The site on 4-hydroxybenzoate synthetase from Legionella spiritensis posed a problem of mixed chemistry. Aromatic rings and a leucine lay among charged side chains and exposed backbone, so a binder had to cover greasy surface while leaving the neighboring polar groups with partners or access to water. All structures and outcomes here were computed, with changes in binding judged from a predicted interface rather than measured at the bench.

Target sequence: MFTSKHFYSPLITNPPTELLPWLTHKESLTEKLRQLAGEAKLQVLSQKKVMAGWWERYVLNVQEEWVIQRDILMQACQISCWYARTIIPEQVFEANRHFFDRLRSESLGALVFHEPEITRNQFKYYAIDKESLEFYWPKRHEAINDDETLWVRWSEFALNRRFSFYLAEILLPGLLKVAR

Starting design, a 94-residue minibinder: MSFSNPEDEKELIEKAKELIAIYIKAKKFSEETKKALKKVKNKDDFYRFTEDYLFKFAVENGDKDTLPLTRITFKFLLGEKTIEDVRKVVEKFI

Folding the sequences together gives this model.
Amino acid sequence: MFTSKHFYSPLITNPPTELLPWLTHKESLTEKLRQLAGEAKLQVLSQKKVMAGWWERYVLNVQEEWVIQRDILMQACQISCWYARTIIPEQVFEANRHFFDRLRSESLGALVFHEPEITRNQFKYYAIDKESLEFYWPKRHEAINDDETLWVRWSEFALNRRFSFYLAEILLPGLLKVAR
Amino acid sequence: MSFSNPEDEKELIEKAKELIAIYIKAKKFSEETKKALKKVKNKDDFYRFTEDYLFKFAVENGDKDTLPLTRITFKFLLGEKTIEDVRKVVEKFI
């Protein structure tokens, strides 16, 4: 399968040892943050319908013309811990409005692990840097040095084993400052 | 000139569009790309254009010149680099 070198290929480095428990955590990341930092505060940056672009078509293989793009920042102790982008194909959103309407006040990570109809079909982690497209998503909201290597958790979820939607969680430098 | 001033933002966007237009003409990008650039009105539009047209072109064609352009355009939109920095990159690769 063709992928860009920076998106799916290993970078020069392995993940920092301290970050591995966060990258490999298979339960709610939000609950882990609450437990280790004492709080997890969700900030919804935006949720909007947009035309599927290159990332959705090439990386996610989404065929729908329109997707719902939800961007959030998860914070603890007034420090940003991760940026997350959820991509929900329009038909998936409309067919499951009841479930997705709950995202108004809750993180996707909290919802999916308490919903029996949801399975995680894929789970990966990978590194990004200033040559990666995803690197520039959190930079609109956070000061991030160009020399940083950031790590992404990527998940495909399916509701009722039929309706796929996608989550990318970009771990930010502040995470390890509040959650040792 | 900075993006924090609304009048400066409009001017910065238009200046950057002129530079990018020169580049995409010189590199013979599609008419669809040229039309998409004309529709860019603000920073959000420009981020989407940079991702969906510049980055896409660079990756799909293996174009080593367009990756630096994509990067400097993102940094310009972030306020980290100036319009002159964009000009230098455009001029280097046309």

The binder met the target mainly through its third and fourth helices. On helix 3, D52, F55, K56 and V59 gathered around the target's W54, while E51 and F55 touched the target's L133. On helix 4, F74 lay against the target's L133 and Y136. Salt bridges joined the binder's D44, R71, K75 and E80 to the target's R140, E131, D146 and K139, respectively.

Each candidate was made from the working design, meaning the best design up to that point, and compared with it.

## Candidate 1: positions 64 and 71

Together, K64R and R71I made a better predicted binder. The binder's R71, on helix 4, had packed against the target's E131 and formed a salt bridge with it. Isoleucine kept the packing without the charge pairing, and the binder's F55 gained contact with the target's S132. Loop position 64 had no consistent contact as either lysine or arginine.

An exposed salt bridge can be worth little, because water competes for both charges, and a compact hydrocarbon may have fitted here as well or better. Neither mutation was tested alone, however, so the credit could not be divided. Both entered the working design.

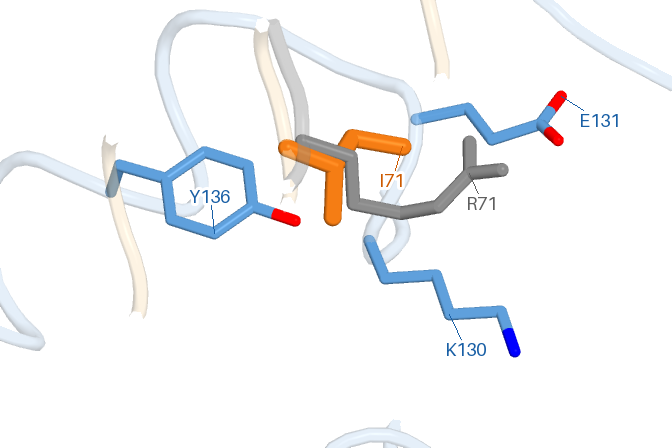
R71I beside the target's K130, E131 and Y136, with the old side chain in gray, the new one in orange and target residues in blue. The close-ups each come from a single predicted structure, whose polar contacts are dashed; the description keeps to bonds found in a majority of the models.

## Candidate 2: position 60

E60D gave a poorer predicted binder. In the working design, E60 on helix 3 made a hydrogen bond to the target's W54. Aspartate only grazed that residue, and the binder's F55 lost its contact with the target's S132. Aspartate carries the same charge on a chain one carbon shorter, so the loss was probably a matter of reach. E60 stayed.

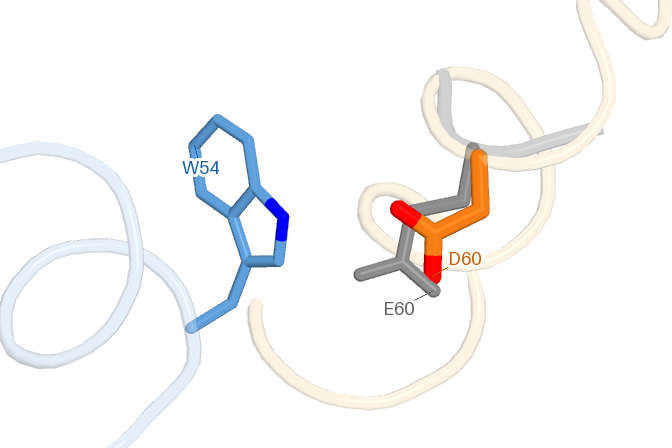
E60D shown with the target's W54.

## Candidate 3: position 51

With E51P, the candidate was a far poorer predicted binder. The glutamate, on helix 3, had rested against the target's L133 and hydrogen-bonded to its W137. The mutant could not be placed reliably on the target, leaving no new contacts to interpret. Proline cannot make that side-chain hydrogen bond, and it also lacks the backbone NH that a helix relies on. Either defect could have mattered, and the mutation was dropped.

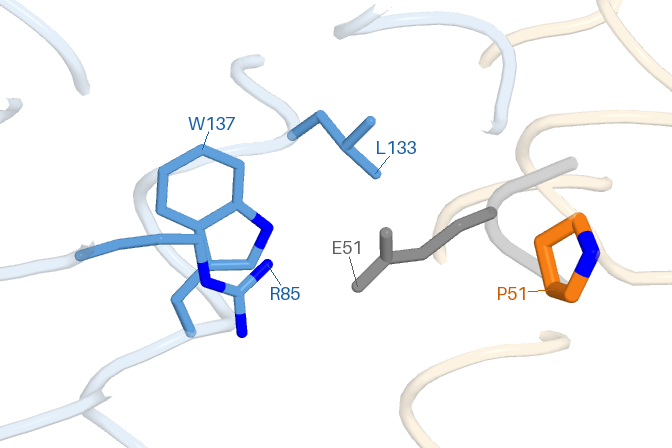
E51P with the target's R85, L133 and W137.

## Candidate 4: position 47

A better predicted binder came from Y47W. Tyrosine at this helix 3 position had packed against the target's R140. Tryptophan held that contact and also reached the target's Y136. Its broader ring system suits both the flat, charged end of an arginine and a neighboring aromatic ring, and the added coverage plausibly explained the gain. W47 joined R64 and I71 in the working design.

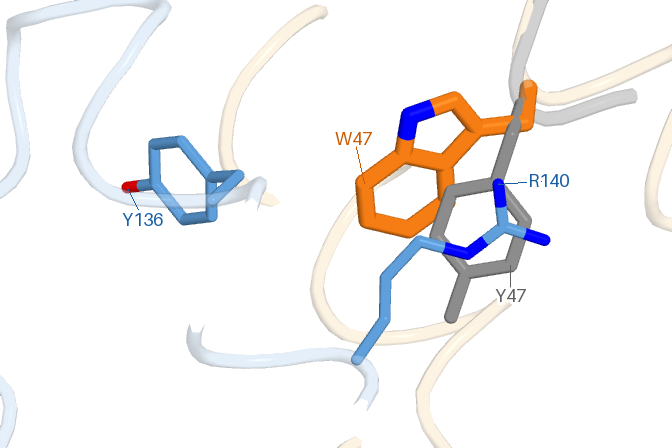
Y47W next to the target's Y136 and R140.

## Candidate 5: position 48

R48F left the design a poorer predicted binder. In the working design, R48 on helix 3 donated a hydrogen bond to the backbone of the target's M51. Phenylalanine lay against the target's G53 instead. An exposed backbone carbonyl needs a donor, which a phenyl ring cannot supply, and the new packing apparently did not make up the difference. Arginine was retained.

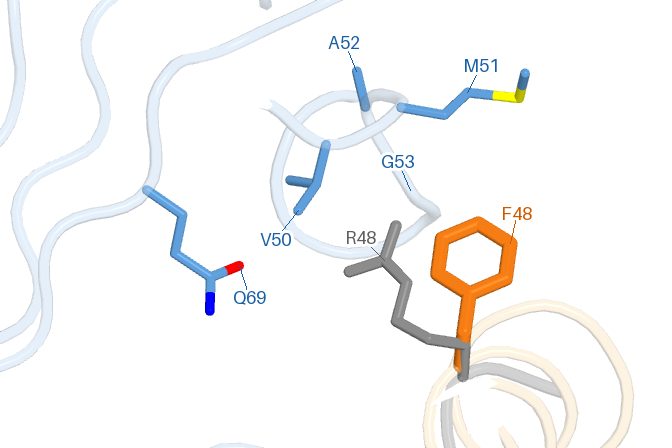
R48F with the target's V50, M51, A52, G53 and Q69.

## Candidate 6: positions 59 and 75

The pair V59I and K75Q produced neither a better nor a poorer predicted binder. On helix 3, isoleucine sat against the target's W54 as valine had. On helix 4, the salt bridge from K75 to the target's D146 became a hydrogen bond from glutamine. The binder's F55 also picked up contact with the target's E131. Both replacements preserved the general kind of interaction, which may be why they were tolerated, although opposing effects could have canceled. Neither was carried forward.

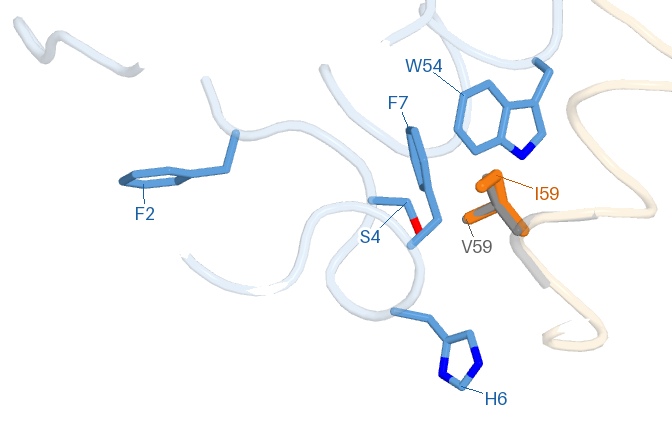
V59I with the target's F2, S4, H6, F7 and W54.

## Candidate 7: position 60

E60P resulted in a poorer predicted binder. The hydrogen bond to the target's W54 disappeared, and proline touched the target's F7 instead. Other contacts shifted too: the binder's R48 packed against the target's V50, and R64 formed a salt bridge with the target's E131 while I71 lost touch with it.

These new contacts evidently did not compensate. Proline may have disturbed the helix, but the simplest explanation shared with E60D was the missing bond to W54. The working design kept its glutamate.

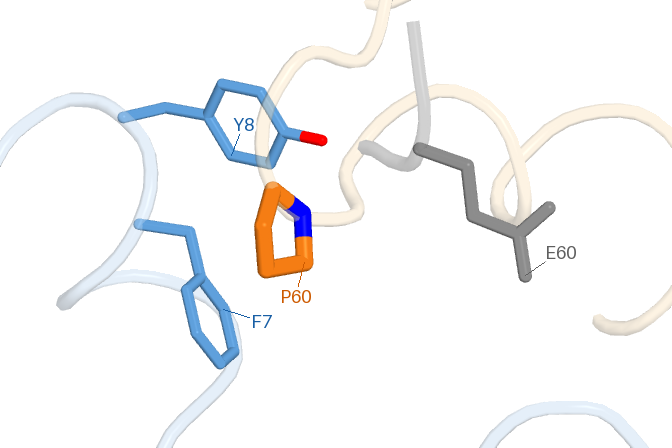
E60P near the target's F7 and Y8, with the old binder laid onto the new pose.

## Candidate 8: positions 55 and 74

Combining F55L with F74A yielded a much poorer predicted binder. F55 on helix 3 had nestled among the target's Y8, W54, S132 and L133, while F74 on helix 4 had covered L133 and Y136. No trustworthy bound arrangement emerged for the mutant. Leucine is smaller than phenylalanine and alanine leaves only a methyl group, so the pair probably hollowed out the hydrophobic center of the interface. The share due to each was unknown, and both were rejected.

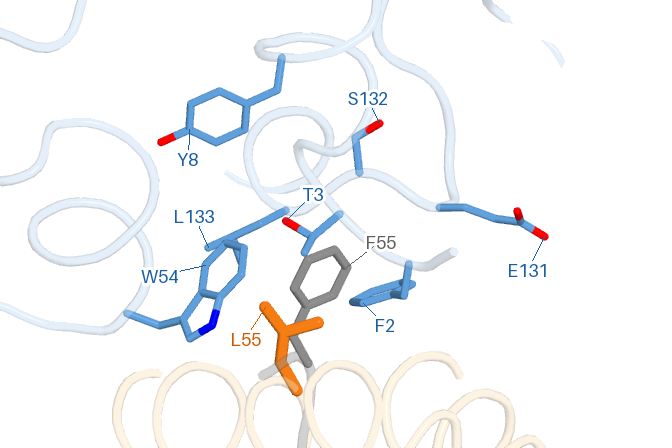
F55L among the target's F2, T3, Y8, W54, E131, S132 and L133.

## Candidate 9: position 51

E51F made a far poorer predicted binder. Where glutamate had contacted the target's L133 and hydrogen-bonded to W137, the phenylalanine variant had no dependable docking arrangement. A ring might seem a natural partner for leucine and tryptophan, but tryptophan also has an NH that favors an acceptor. Phenylalanine fits helices far more readily than proline, so helix disruption alone was unlikely to explain both results at this position. Their common feature was the loss of glutamate and its hydrogen bond. E51 remained.

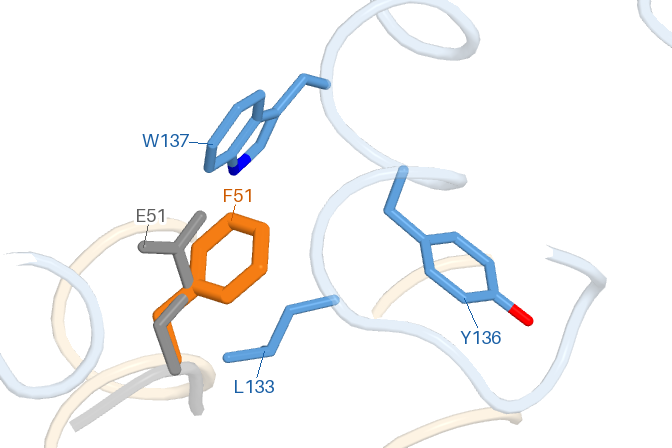
E51F beside the target's L133, Y136 and W137.

## Candidate 10: positions 60 and 78

The candidate carrying E60G and L78V was a poorer predicted binder. Glycine gave up the hydrogen bond to the target's W54 and scarcely contacted it. On helix 4, L78 had lain across the target's K139 and R140, whose long stems offer hydrocarbon surface, whereas the shorter valine reached only R140.

Elsewhere, the binder's V59 came away from W54. At the target's E131, I71 lost contact, F55 gained it and R64 formed a salt bridge. The result agreed with the other replacements of E60, but the contribution of L78V could not be separated. Neither mutation was kept.

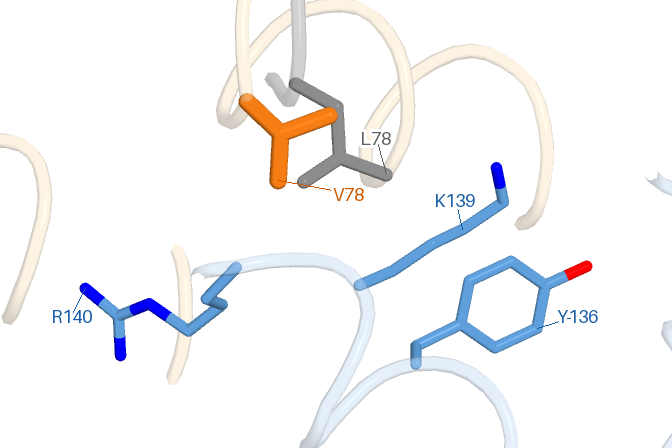
L78V with the target's Y136, K139 and R140.

## Candidate 11: positions 55 and 71

With F55M and I71V, the design was about as good a predicted binder as before. Methionine still packed against the target's W54 and L133, though it lost phenylalanine's contacts with Y8 and S132. I71 had by this stage been resting on the target's E131 and Y136, and valine only brushed those residues and K130. Meanwhile, the binder's V59 and E60 gained contact with the target's Y58.

A flexible methionine apparently filled enough of the hydrophobic center, perhaps helped by the new packing. An aromatic ring at 55 was thus not essential in this combination. The working design was unchanged.

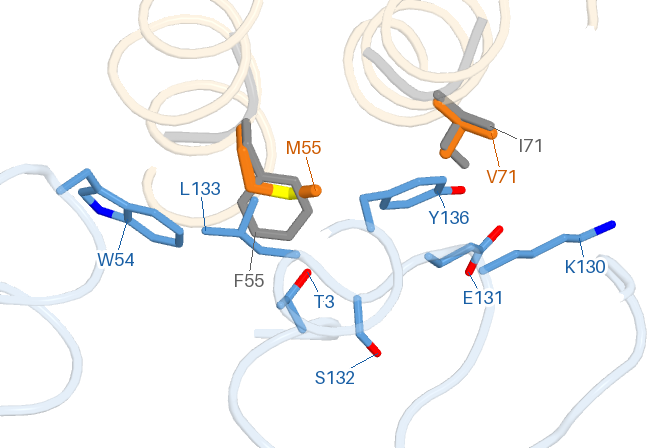
F55M and I71V with the target's T3, W54, K130, E131, S132, L133 and Y136.

## Candidate 12: position 67

L67M gave an equally good predicted binder, or nearly so. Leucine on helix 4 had packed against the target's E131, and methionine did likewise. The binder's F55 gained contact with E131 as I71 lost it. The two side chains are similar in bulk and greasiness, and either seemed able to cover the glutamate's stem. L67 was left in place.

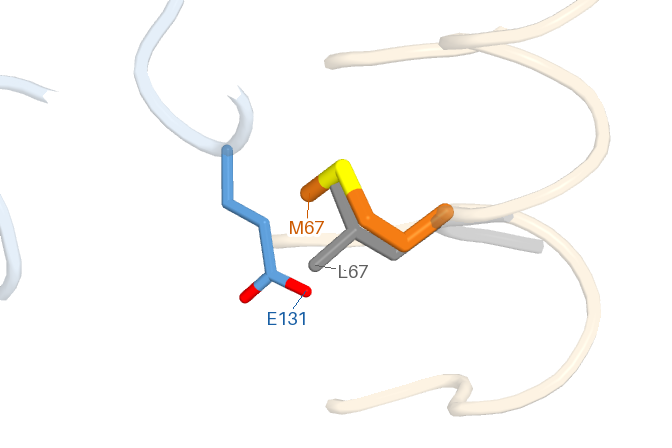
L67M next to the target's E131.

## Candidate 13: position 56

K56V turned the design into a much poorer predicted binder. Both lysine and valine at this helix 3 position packed against the target's W54, so that contact alone did not explain the drop. The losses appeared nearby: the binder's D52 no longer packed against the target's G53, F55 left S132, and E60 lost its hydrogen bond to W54.

Lysine can lay a long, flexible chain along a tryptophan ring, whereas valine is short, branched and less comfortable in a helix. The swap may have altered how the whole helix was seated. It was discarded.

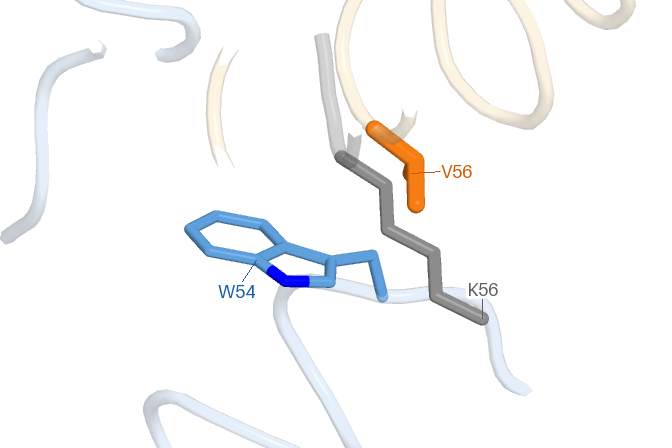
K56V shown with the target's W54.

## Candidate 14: positions 67 and 71

A far poorer predicted binder resulted from L67S with I71V. These helix 4 neighbors had both packed against the target's E131, with I71 also reaching Y136. Serine made only glancing contact with E131, as did valine with K130, E131 and Y136. I71V had been tolerated alongside F55M, so suspicion fell on the small, polar serine, or on shrinking both neighbors at once. Serine was never tested alone, and neither mutation was adopted.

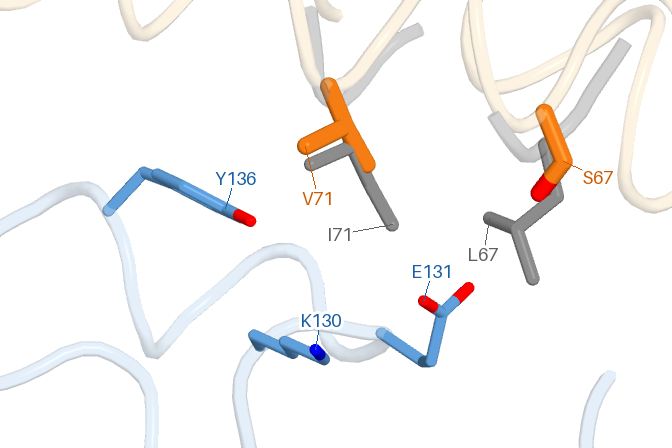
I71V and L67S with the target's K130, E131 and Y136.

## Candidate 15: position 15

K15E made the design no better or poorer a predicted binder to any clear degree. This position lay on helix 1, and neither lysine nor glutamate had a lasting contact with the target. Reversing a charge away from the interface would be expected to matter little. The mutation was not carried forward.

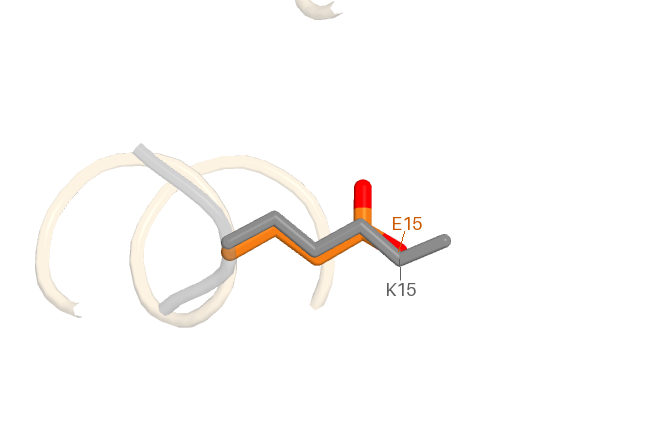
K15E on the binder, with no target residue close enough to be drawn.

## The resulting design and its target

The best design overall was candidate 4, carrying Y47W, K64R and R71I. It was a far better predicted binder than the starting design, and its interface was modelled with confidence.

Final sequence: MSFSNPEDEKELIEKAKELIAIYIKAKKFSEETKKALKKVKNKDDFWRFTEDYLFKFAVENGDRDTLPLTIITFKFLLGEKTIEDVRKVVEKFI

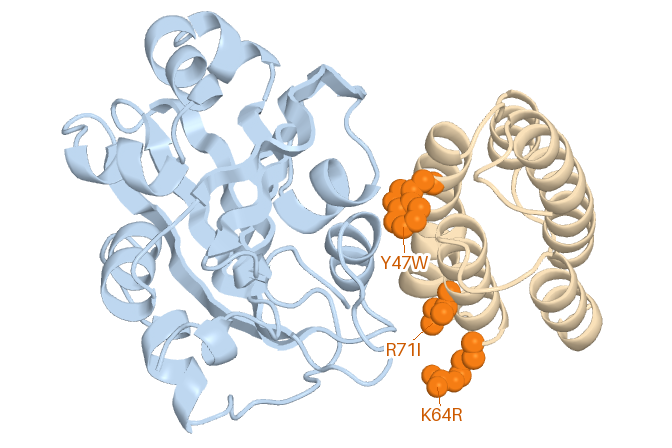
The whole final complex, with the target in pale blue, the binder in pale orange and the side chains that differ from the start as orange spheres.

The predictions favored a well-filled hydrophobic center, with the binder's F55 and F74 covering the target's W54, L133 and Y136. Methionine could serve at 55 in one combination, but shrinking 55 and 74 together was strongly disfavored. Tryptophan was preferred to tyrosine at 47, where it spanned the target's Y136 and R140. Beside the target's E131, the predictions favored leucine or methionine at 67 and accommodated isoleucine at 71, with no need for a salt bridge there.

Around that center, they favored polar side chains of the right length: glutamate at 51 for the target's W137, glutamate at 60 and lysine at 56 for its W54, and arginine at 48 for the backbone of its M51. The binder's D44 and D52 also made polar contacts but were never varied, so their importance remained untested. The changes to avoid, by these predictions, were trading hydrogen-bonding side chains for phenylalanine or proline, shortening the side chains at 56 or 60, and stripping bulk from 67 and 71 together.